The target is a bacterial HotDog ACOT-type domain-containing protein.

Target sequence: MQFFSRKWVKPEDLNANKTLFGGRLLGWIDEEAAIYAMCQLKDKKVVTKFMSEINFVSAATYGDVIEIGLKTLAFGRTSVTMQCEVRNKDTKQKILTVDKIVFVLLDEDGKPKPHGITMPE

Starting nanobody, numbered sequentially along its chain: EVQLVESGGGLVQPGRSLTLSCAASGFTLRGEVMGWYRQAPGKQRELVAAIVLSDTDYADSVKGRFTISRDNAKNSIYLQMNSLRPEDTALYYCARIRFRFGKPFPVWGQGTQVTVSS

The predicted pose of the binder on its target:
Amino acid sequence: MQFFSRKWVKPEDLNANKTLFGGRLLGWIDEEAAIYAMCQLKDKKVVTKFMSEINFVSAATYGDVIEIGLKTLAFGRTSVTMQCEVRNKDTKQKILTVDKIVFVLLDEDGKPKPHGITMPE
Amino acid sequence: EVQLVESGGGLVQPGRSLTLSCAASGFTLRGEVMGWYRQAPGKQRELVAAIVLSDTDYADSVKGRFTISRDNAKNSIYLQMNSLRPEDTALYYCARIRFRFGKPFPVWGQGTQVTVSS
């Protein structure tokens, strides 16, 4: 698991309970995961297919610094599947996990394209 | 095919309540980020409320008055709108919110009109 991104939780990121809103965090995860998929597939034309098994483990609050970690699970013919963990940078406490995030490589016409990669970097 | 069908809009007096419903088909709504947007005349469409699993968030202008909820068995989301004000008048859209490069990428319903006037 490699942790590439750090985000400071700001007041505008909070839900009504004064904790980091899960939807805000999923947007941050998608951006970081897209960059990770581009690196793994060596191509920029990736799109998110889905995220599944999202687990809210603990809250993050104002002033926390979080880090987003990613790990390749598998390569399909046109896709890459990865796992995500979000944790507090200082305490290492888990905040949220995503068991599967799938990105698909697209061709010029927006159709799935084989990438030929079988091993993560 | 993905469909989102909003209902429950209407004309209502200030201070009253209204419940909007959104029936989803073509996908299972559990695990999706879902939301309600609204567009007042001459204004840009704005997010009002969002829900993912049990976690919810609201625009500042509606906090404490509006409640988003989800019913997985009916594949539906709802917006309970209390203490309605004339400025809540808008076309209300249900949305499934996916992301592209970290930015919201919503799929919209057709909308339901809410008009708050005396």

All structures and effects on binding here are a model's predictions, and none has been measured.

## Mutant 1: Gly31→Asp, Phe99→Val

In the binder, Gly31 in CDR1 grazes target Ile54, and Phe99 in CDR3 rests on the target's helical Leu26, Gly27 and Asp30. Predicted affinity falls far below that of the starting design. The mutant cannot be placed confidently on the target. Valine may cover too little of the helix, though either substitution could be responsible.

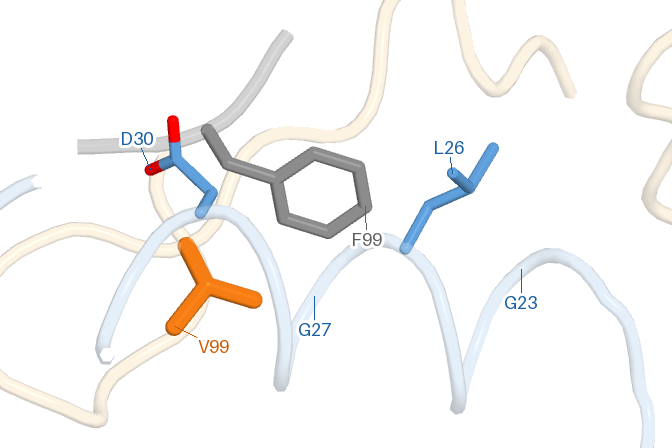
Phe99→Val, with the old side chain gray, the new one orange, and target Gly23, Leu26, Gly27 and Asp30 blue. The close-ups each come from a single predicted structure, whose polar contacts are dashed; the description keeps to bonds found in a majority of the models.

## Mutant 2: Val52→Met, Gly102→Tyr

Binder Val52 in CDR2 sits against target Gly22 and Phe56, while the backbone of Gly102 in CDR3 hydrogen-bonds to target Asp30. With these substitutions in place, modelled engagement is far worse than for the starting design. No reliable pose emerges, and either larger side chain might crowd the interface.

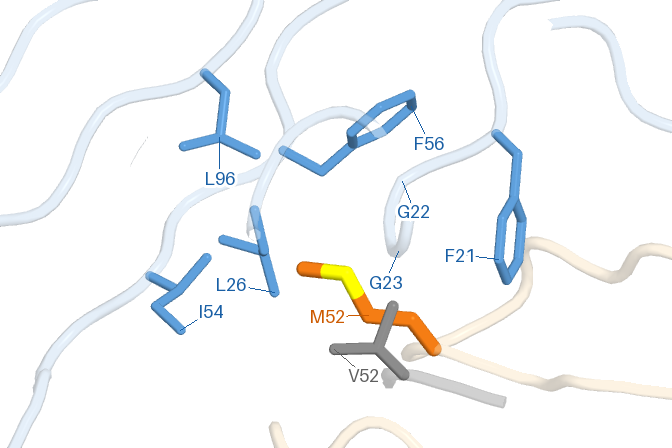
Val52→Met near target Phe21, Gly22, Leu26, Ile54 and Phe56.

## Mutant 3: Asp55→Ser, Arg100→Lys

Binder Asp55 in CDR2 hydrogen-bonds to the target's Asn15 and Gly22 backbone and touches its Phe21 and Phe56. Arg100 in CDR3 leans on target Val47. The pair is expected to weaken binding greatly. The pose is uncertain, but serine may be too short to keep aspartate's hydrogen bonds.

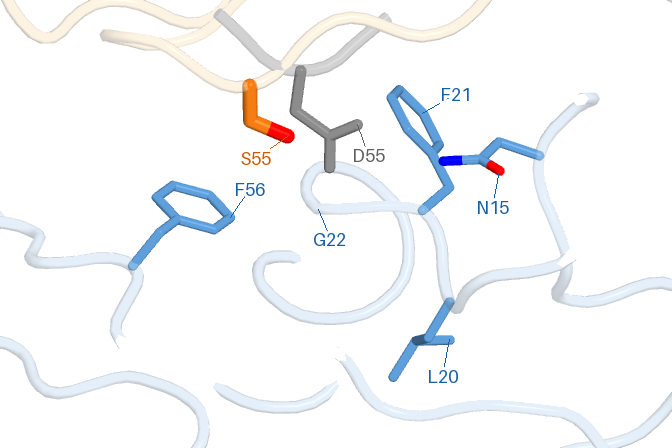
Asp55→Ser beside target Asn15, Phe21, Gly22 and Phe56.

## Mutant 4: Ile51→Trp, Asp55→Asn

Binder Ile51 in CDR2 only brushes target Phe21, whereas Asp55 bonds to target Asn15 and Gly22. Relative to the starting design, this is predicted to be a far poorer binder. It finds no settled position, and the cost of tryptophan's bulk cannot be separated from that of losing aspartate's charge.

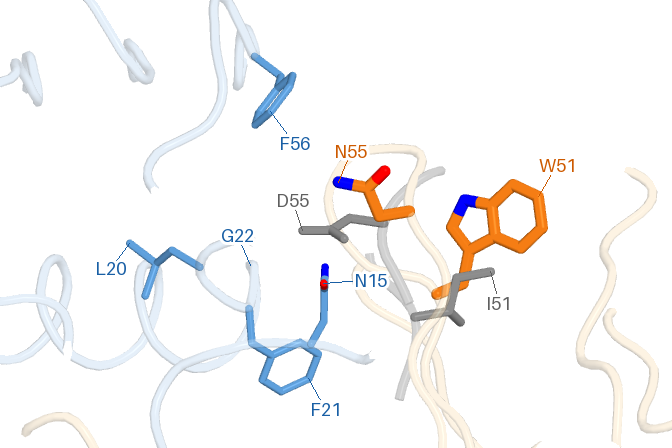
Ile51→Trp and Asp55→Asn with target Asn15, Phe21, Gly22 and Phe56.

## Mutant 5: Gly31→Arg, Arg100→Phe

Binder Gly31 lies at the edge of target Ile54, and Arg100 contacts Val47 on a target strand. Predicted affinity is diminished versus the starting design. There are no dependable contacts to explain the loss.

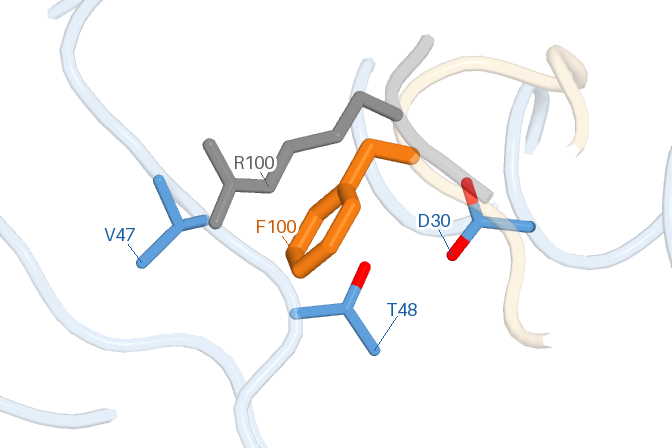
Arg100→Phe near target Asp30, Val47 and Thr48.

## Mutant 6: Asp55→Gln

Binder Asp55, the partner of target Asn15 and Gly22, now changes alone. With glutamine in place, the target is predicted to be engaged less well than by the starting design. The placement is unreliable, but the loss suggests that a short carboxylate suits this site better than a longer, neutral amide.

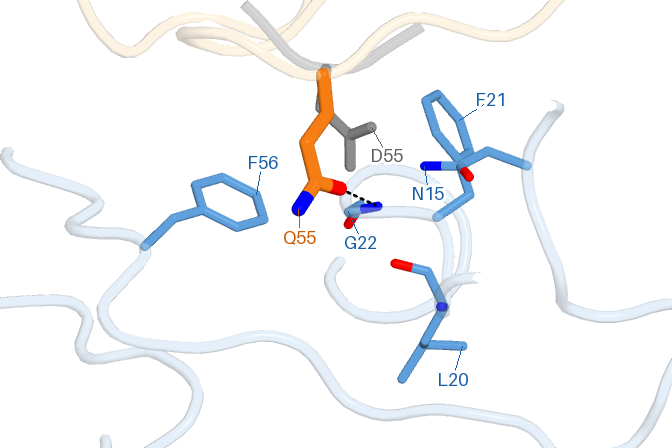
Asp55→Gln among target Asn15, Leu20, Phe21, Gly22 and Phe56.

## Mutant 7: Asp57→Val, Gly102→Ala

Binder Asp57 in CDR2 lies against target Asn15 and Phe21, and Gly102 bonds through its backbone to target Asp30. These substitutions are expected to weaken binding sharply, so the starting design remains the best design so far. Without a trustworthy pose, neither can be singled out from this mutant.

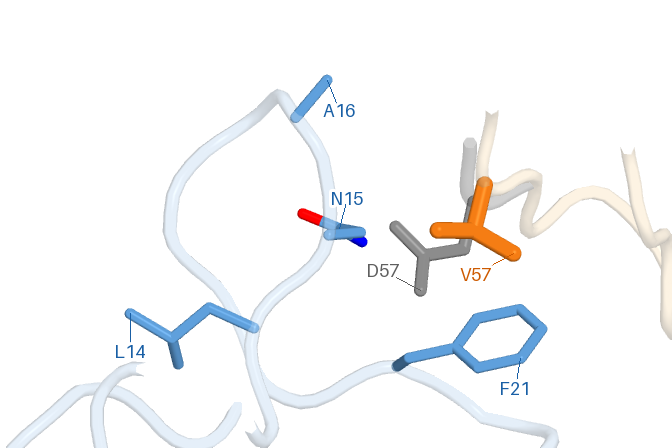
Asp57→Val next to target Leu14, Asn15, Ala16 and Phe21.

## Mutant 8: Asp57→Lys

This substitution reverses the charge of binder Asp57, which touches target Asn15 and Phe21. It makes a better predicted binder than the starting design and is carried forward.

Lys57 keeps the contact with target Phe21 and hydrogen-bonds to the backbone of target Glu12 and Leu14. Next to it, binder Thr56 gains a backbone-to-backbone hydrogen bond with target Ala16, and binder Tyr58 settles against the same alanine. Binder Asp55 trades packing against target Phe56 for packing against Asn15. Lysine probably helps because its long side chain brings an amine to backbone carbonyls, to which aspartate cannot donate a hydrogen bond. Its charge may also suit the target's acidic Glu12 and Asp13.

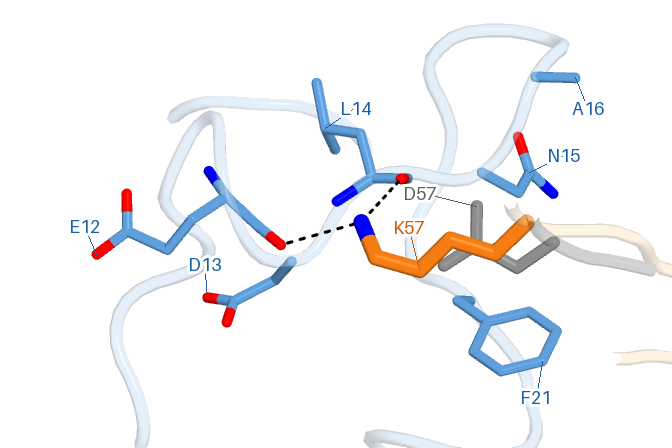
Asp57→Lys with target Glu12 through Ala16 and Phe21.

## Mutant 9: Thr28→Asp

Binder Thr28 in CDR1 has no lasting contact with the target. Predicted affinity is roughly retained from the best design so far, and the substitution is not kept. Aspartate also makes no consistent contact, which likely explains the indifference.

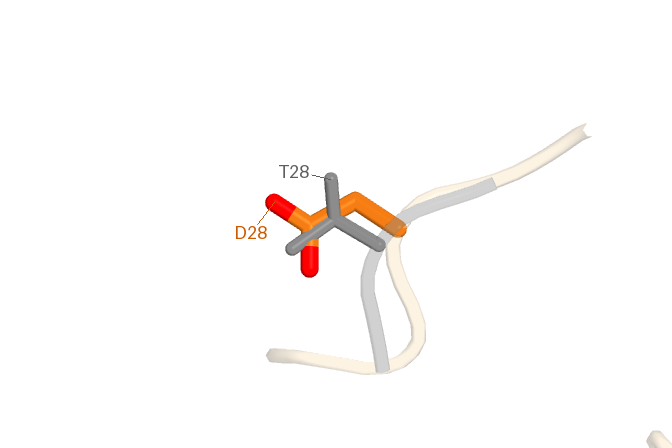
Thr28→Asp, with no target residue near enough to show.

## Mutant 10: Ala50→Arg, Ile51→Tyr

Binder Ala50 in CDR2 rests on target Phe21, which Ile51 touches lightly. With both substitutions in place, modelled engagement is far worse than for the best design so far. No clear pose results. Arginine may not fit where a methyl group meets the ring, though tyrosine could also disturb CDR2.

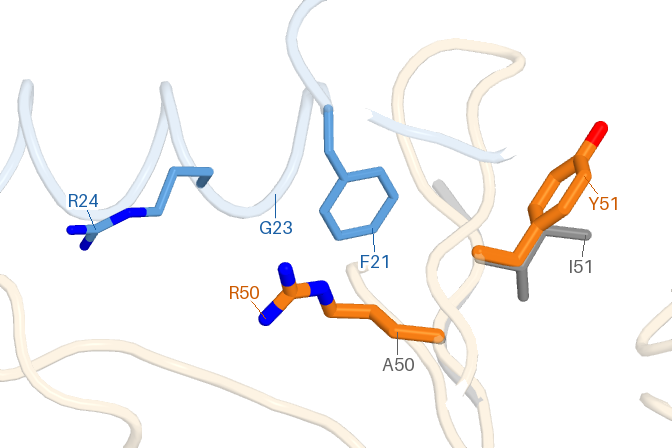
Ala50→Arg and Ile51→Tyr, overlaid on the earlier design's pose, with target Phe21, Gly23 and Arg24.

## Mutant 11: Gly102→His

Binder Gly102 holds its backbone against Asp30 on the target helix. Histidine here is expected to weaken binding greatly. The complex is not confidently modelled, but this single substitution suggests that the position either lacks room for a ring or needs glycine's backbone freedom.

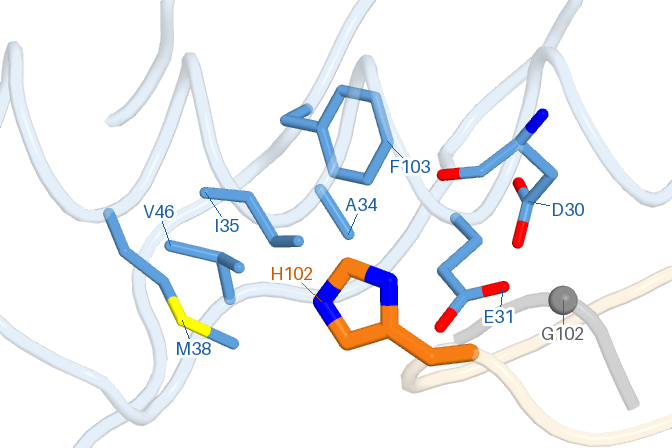
Gly102→His, overlaid on the earlier design's pose, near target Asp30, Glu31, Ala34 and Met38.

## Mutant 12: Pro104→Val

Binder Pro104 in CDR3 makes no persistent target contact. Relative to the best design so far, valine gives a far poorer predicted binder, with no dependable pose. Contacts do not explain this, although proline may hold the loop in its binding shape.

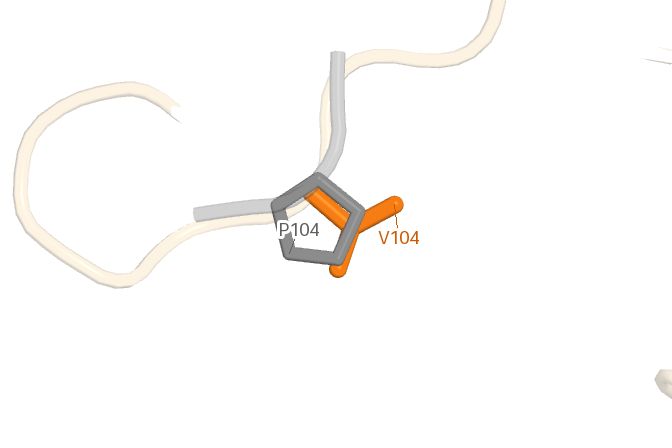
Pro104→Val, with no target residue within drawing range.

## Mutant 13: Lys57→Tyr, Phe101→Asn

Binder Lys57 bonds to the target backbone at Glu12 and Leu14. Phe101 in CDR3 covers target Ala34 and Met38 and bonds through its backbone to Asp30. Predicted affinity is greatly diminished versus the best design so far. The pose is unresolved, and losing either the amine or the hydrophobic ring could be the cause.

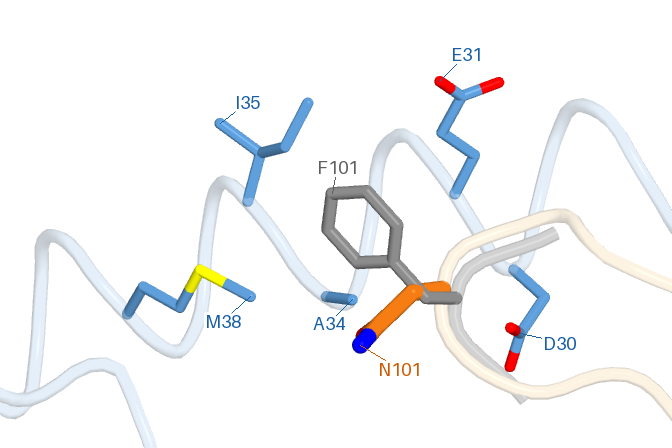
Phe101→Asn facing target Asp30, Glu31, Ala34, Ile35 and Met38.

## Mutant 14: Val33→Gly, Ala50→Val

Binder Val33 in CDR1 skims target Gly23 and Leu26, and Ala50 meets target Phe21. With this pair in place, predicted engagement is far worse than for the best design so far. No firm placement emerges. Glycine may leave a gap, valine may crowd the target's ring, or both.

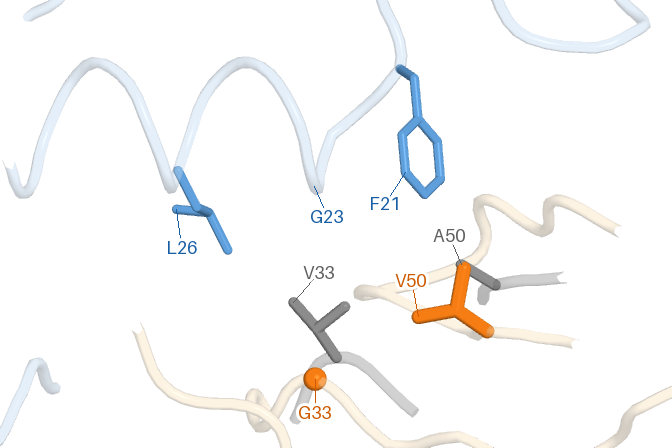
Val33→Gly and Ala50→Val around target Phe21, Gly23 and Leu26.

## Mutant 15: Gly102→Asn

Binder Gly102, bonded to target Asp30, takes a modest polar side chain. This is expected to weaken binding severely, and the pose is again uncertain. Asparagine often stands in for glycine in turns, so lack of space may matter more here than backbone angles.

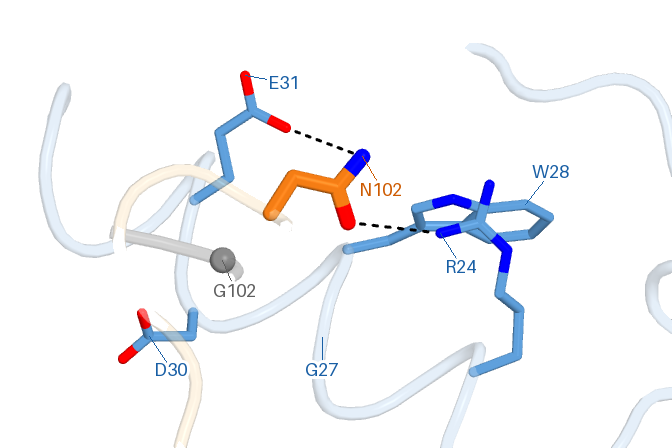
Gly102→Asn near target Arg24, Gly27, Trp28, Asp30 and Glu31.

## Mutant 16: Arg100→Ser, Phe101→Val

In the best design so far, binder Arg100 lightly touches target Asp30, Val47 and Thr48, and Phe101 lies across target Ala34 and Met38. The substitutions make a poorer predicted binder. Ser100 still grazes target Asp30 and Thr48. Val101 keeps the backbone bond to target Asp30 and the contact with Ala34 but no longer reaches Met38. That shorter reach is a plausible cause, though serine may contribute.

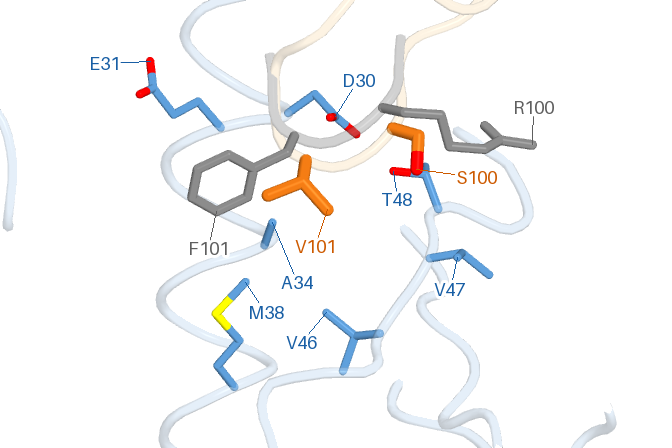
Arg100→Ser and Phe101→Val with target Asp30, Ala34, Met38, Val47 and Thr48.

## Mutant 17: Gly31→Asn, Leu53→Lys

Binder Gly31 scarcely meets target Ile54, and Leu53 in CDR2 rests on target Phe56. Predicted affinity improves over the best design so far, and both substitutions are carried forward.

Asn31 hydrogen-bonds to the target backbone at Met51, Ser52 and Ile54 and lies against target Glu53 and Ile54. Binder Lys53 preserves the contact with target Phe56 and adds a salt bridge to target Glu53. An amide can both donate and accept hydrogen bonds, which probably suits this exposed backbone, while lysine offers a nonpolar stem and a charged tip. Neither substitution is tested alone, so their shares of the gain are unknown.

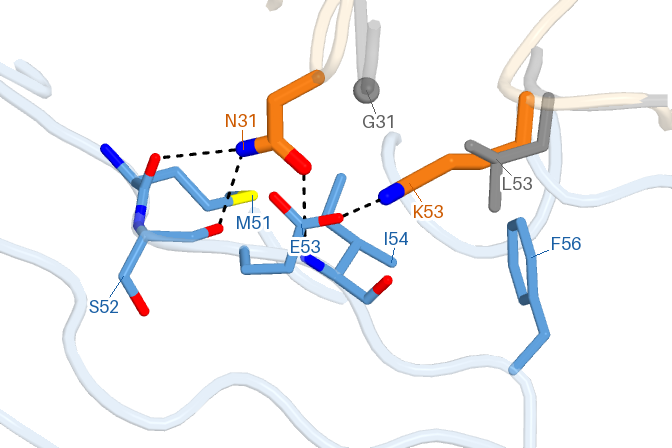
Gly31→Asn and Leu53→Lys along target Met51, Ser52, Glu53, Ile54 and Phe56.

## Mutant 18: Gly102→Ala

Binder Gly102, the backbone partner of target Asp30, gains just a methyl group. With alanine in place, modelled engagement is far worse than for the best design so far. Ala102 touches target Glu31 and loses the bond to Asp30. Farther away, binder Asn31 loses its bonds to target Met51 and Ile54, and binder Lys57 loses a contact with target Asn15. Even a methyl appears to shift the binder enough to disturb the other loops.

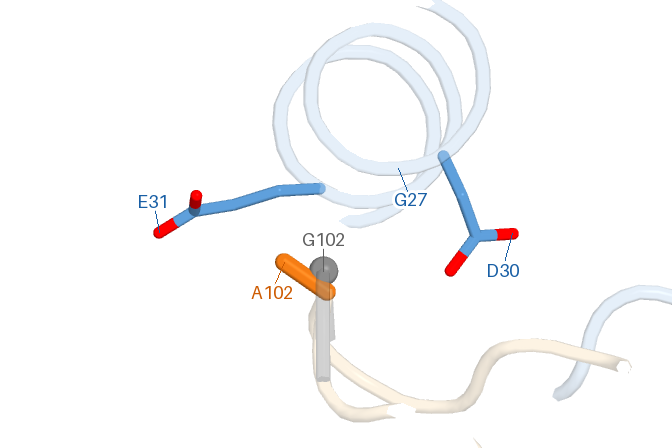
Gly102→Ala beside target Gly27, Asp30 and Glu31.

## Mutant 19: Val33→Leu, Phe101→Tyr

Binder Val33 only just reaches target Gly23 and Leu26, while Phe101 covers target Ala34 and Met38 and bonds to Asp30. These substitutions are expected to improve binding over the best design so far, and both are kept.

Leu33 fits against target Phe21 and Gly23. Tyr101 retains phenylalanine's contacts, adds packing against target Val46, and hydrogen-bonds to the target backbone at Lys44 and Val46. Binder Lys53 gains contact with target Ile54, while binder Val52 loses contact with target Phe21. Leucine probably fills spare room and the tyrosine hydroxyl probably anchors the ring, but the credit cannot be divided between them.

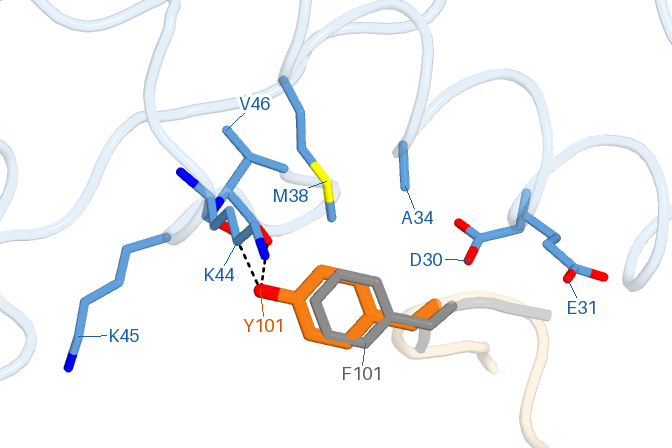
Phe101→Tyr with target Asp30, Ala34, Met38, Lys44 and Val46.

## What the predictions favor

Mutant 19 is the best design overall and is predicted to bind far better than the start, with a confidently modelled interface. It carries Gly31→Asn, Val33→Leu, Leu53→Lys, Asp57→Lys and Phe101→Tyr.

Final sequence: EVQLVESGGGLVQPGRSLTLSCAASGFTLRNELMGWYRQAPGKQRELVAAIVKSDTKYADSVKGRFTISRDNAKNSIYLQMNSLRPEDTALYYCARIRFRYGKPFPVWGQGTQVTVSS

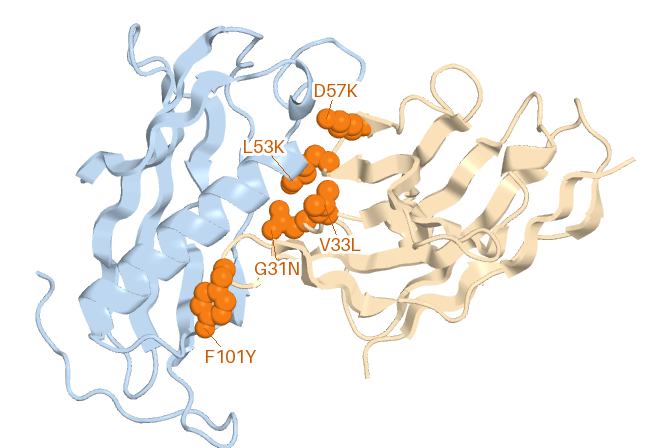
The final complex, with the target pale blue, the binder pale orange, and side chains that differ from the start as orange spheres.

The predictions favor a binder that covers the target's hydrophobic patches and hydrogen-bonds to the exposed backbone around them. Every improved mutant adds such bonds, through an amine at binder position 57, an amide at 31 or an aromatic hydroxyl at 101.

Around target Phe21 and Phe56, the favored binder has a small Ala50, aliphatic Leu33 and Val52, and a short, acidic Asp55. Its Arg30 and Lys53 supply positive charge for target Glu53. Along the target helix, it places aromatic rings at 99 and 101, while the backbone at 101 and 102 bonds to target Asp30. Support for individual side chains is firmest at binder positions 55, 57, 102 and 104, where single substitutions change the outcome.

The predictions argue most strongly against any side chain at binder position 102. They also disfavor replacing Asp55 or Pro104, even though the proline makes no steady contact. Enlarging Ala50 or Ile51 and shrinking the rings at 99 and 101 look risky as well, on the weaker evidence of paired substitutions.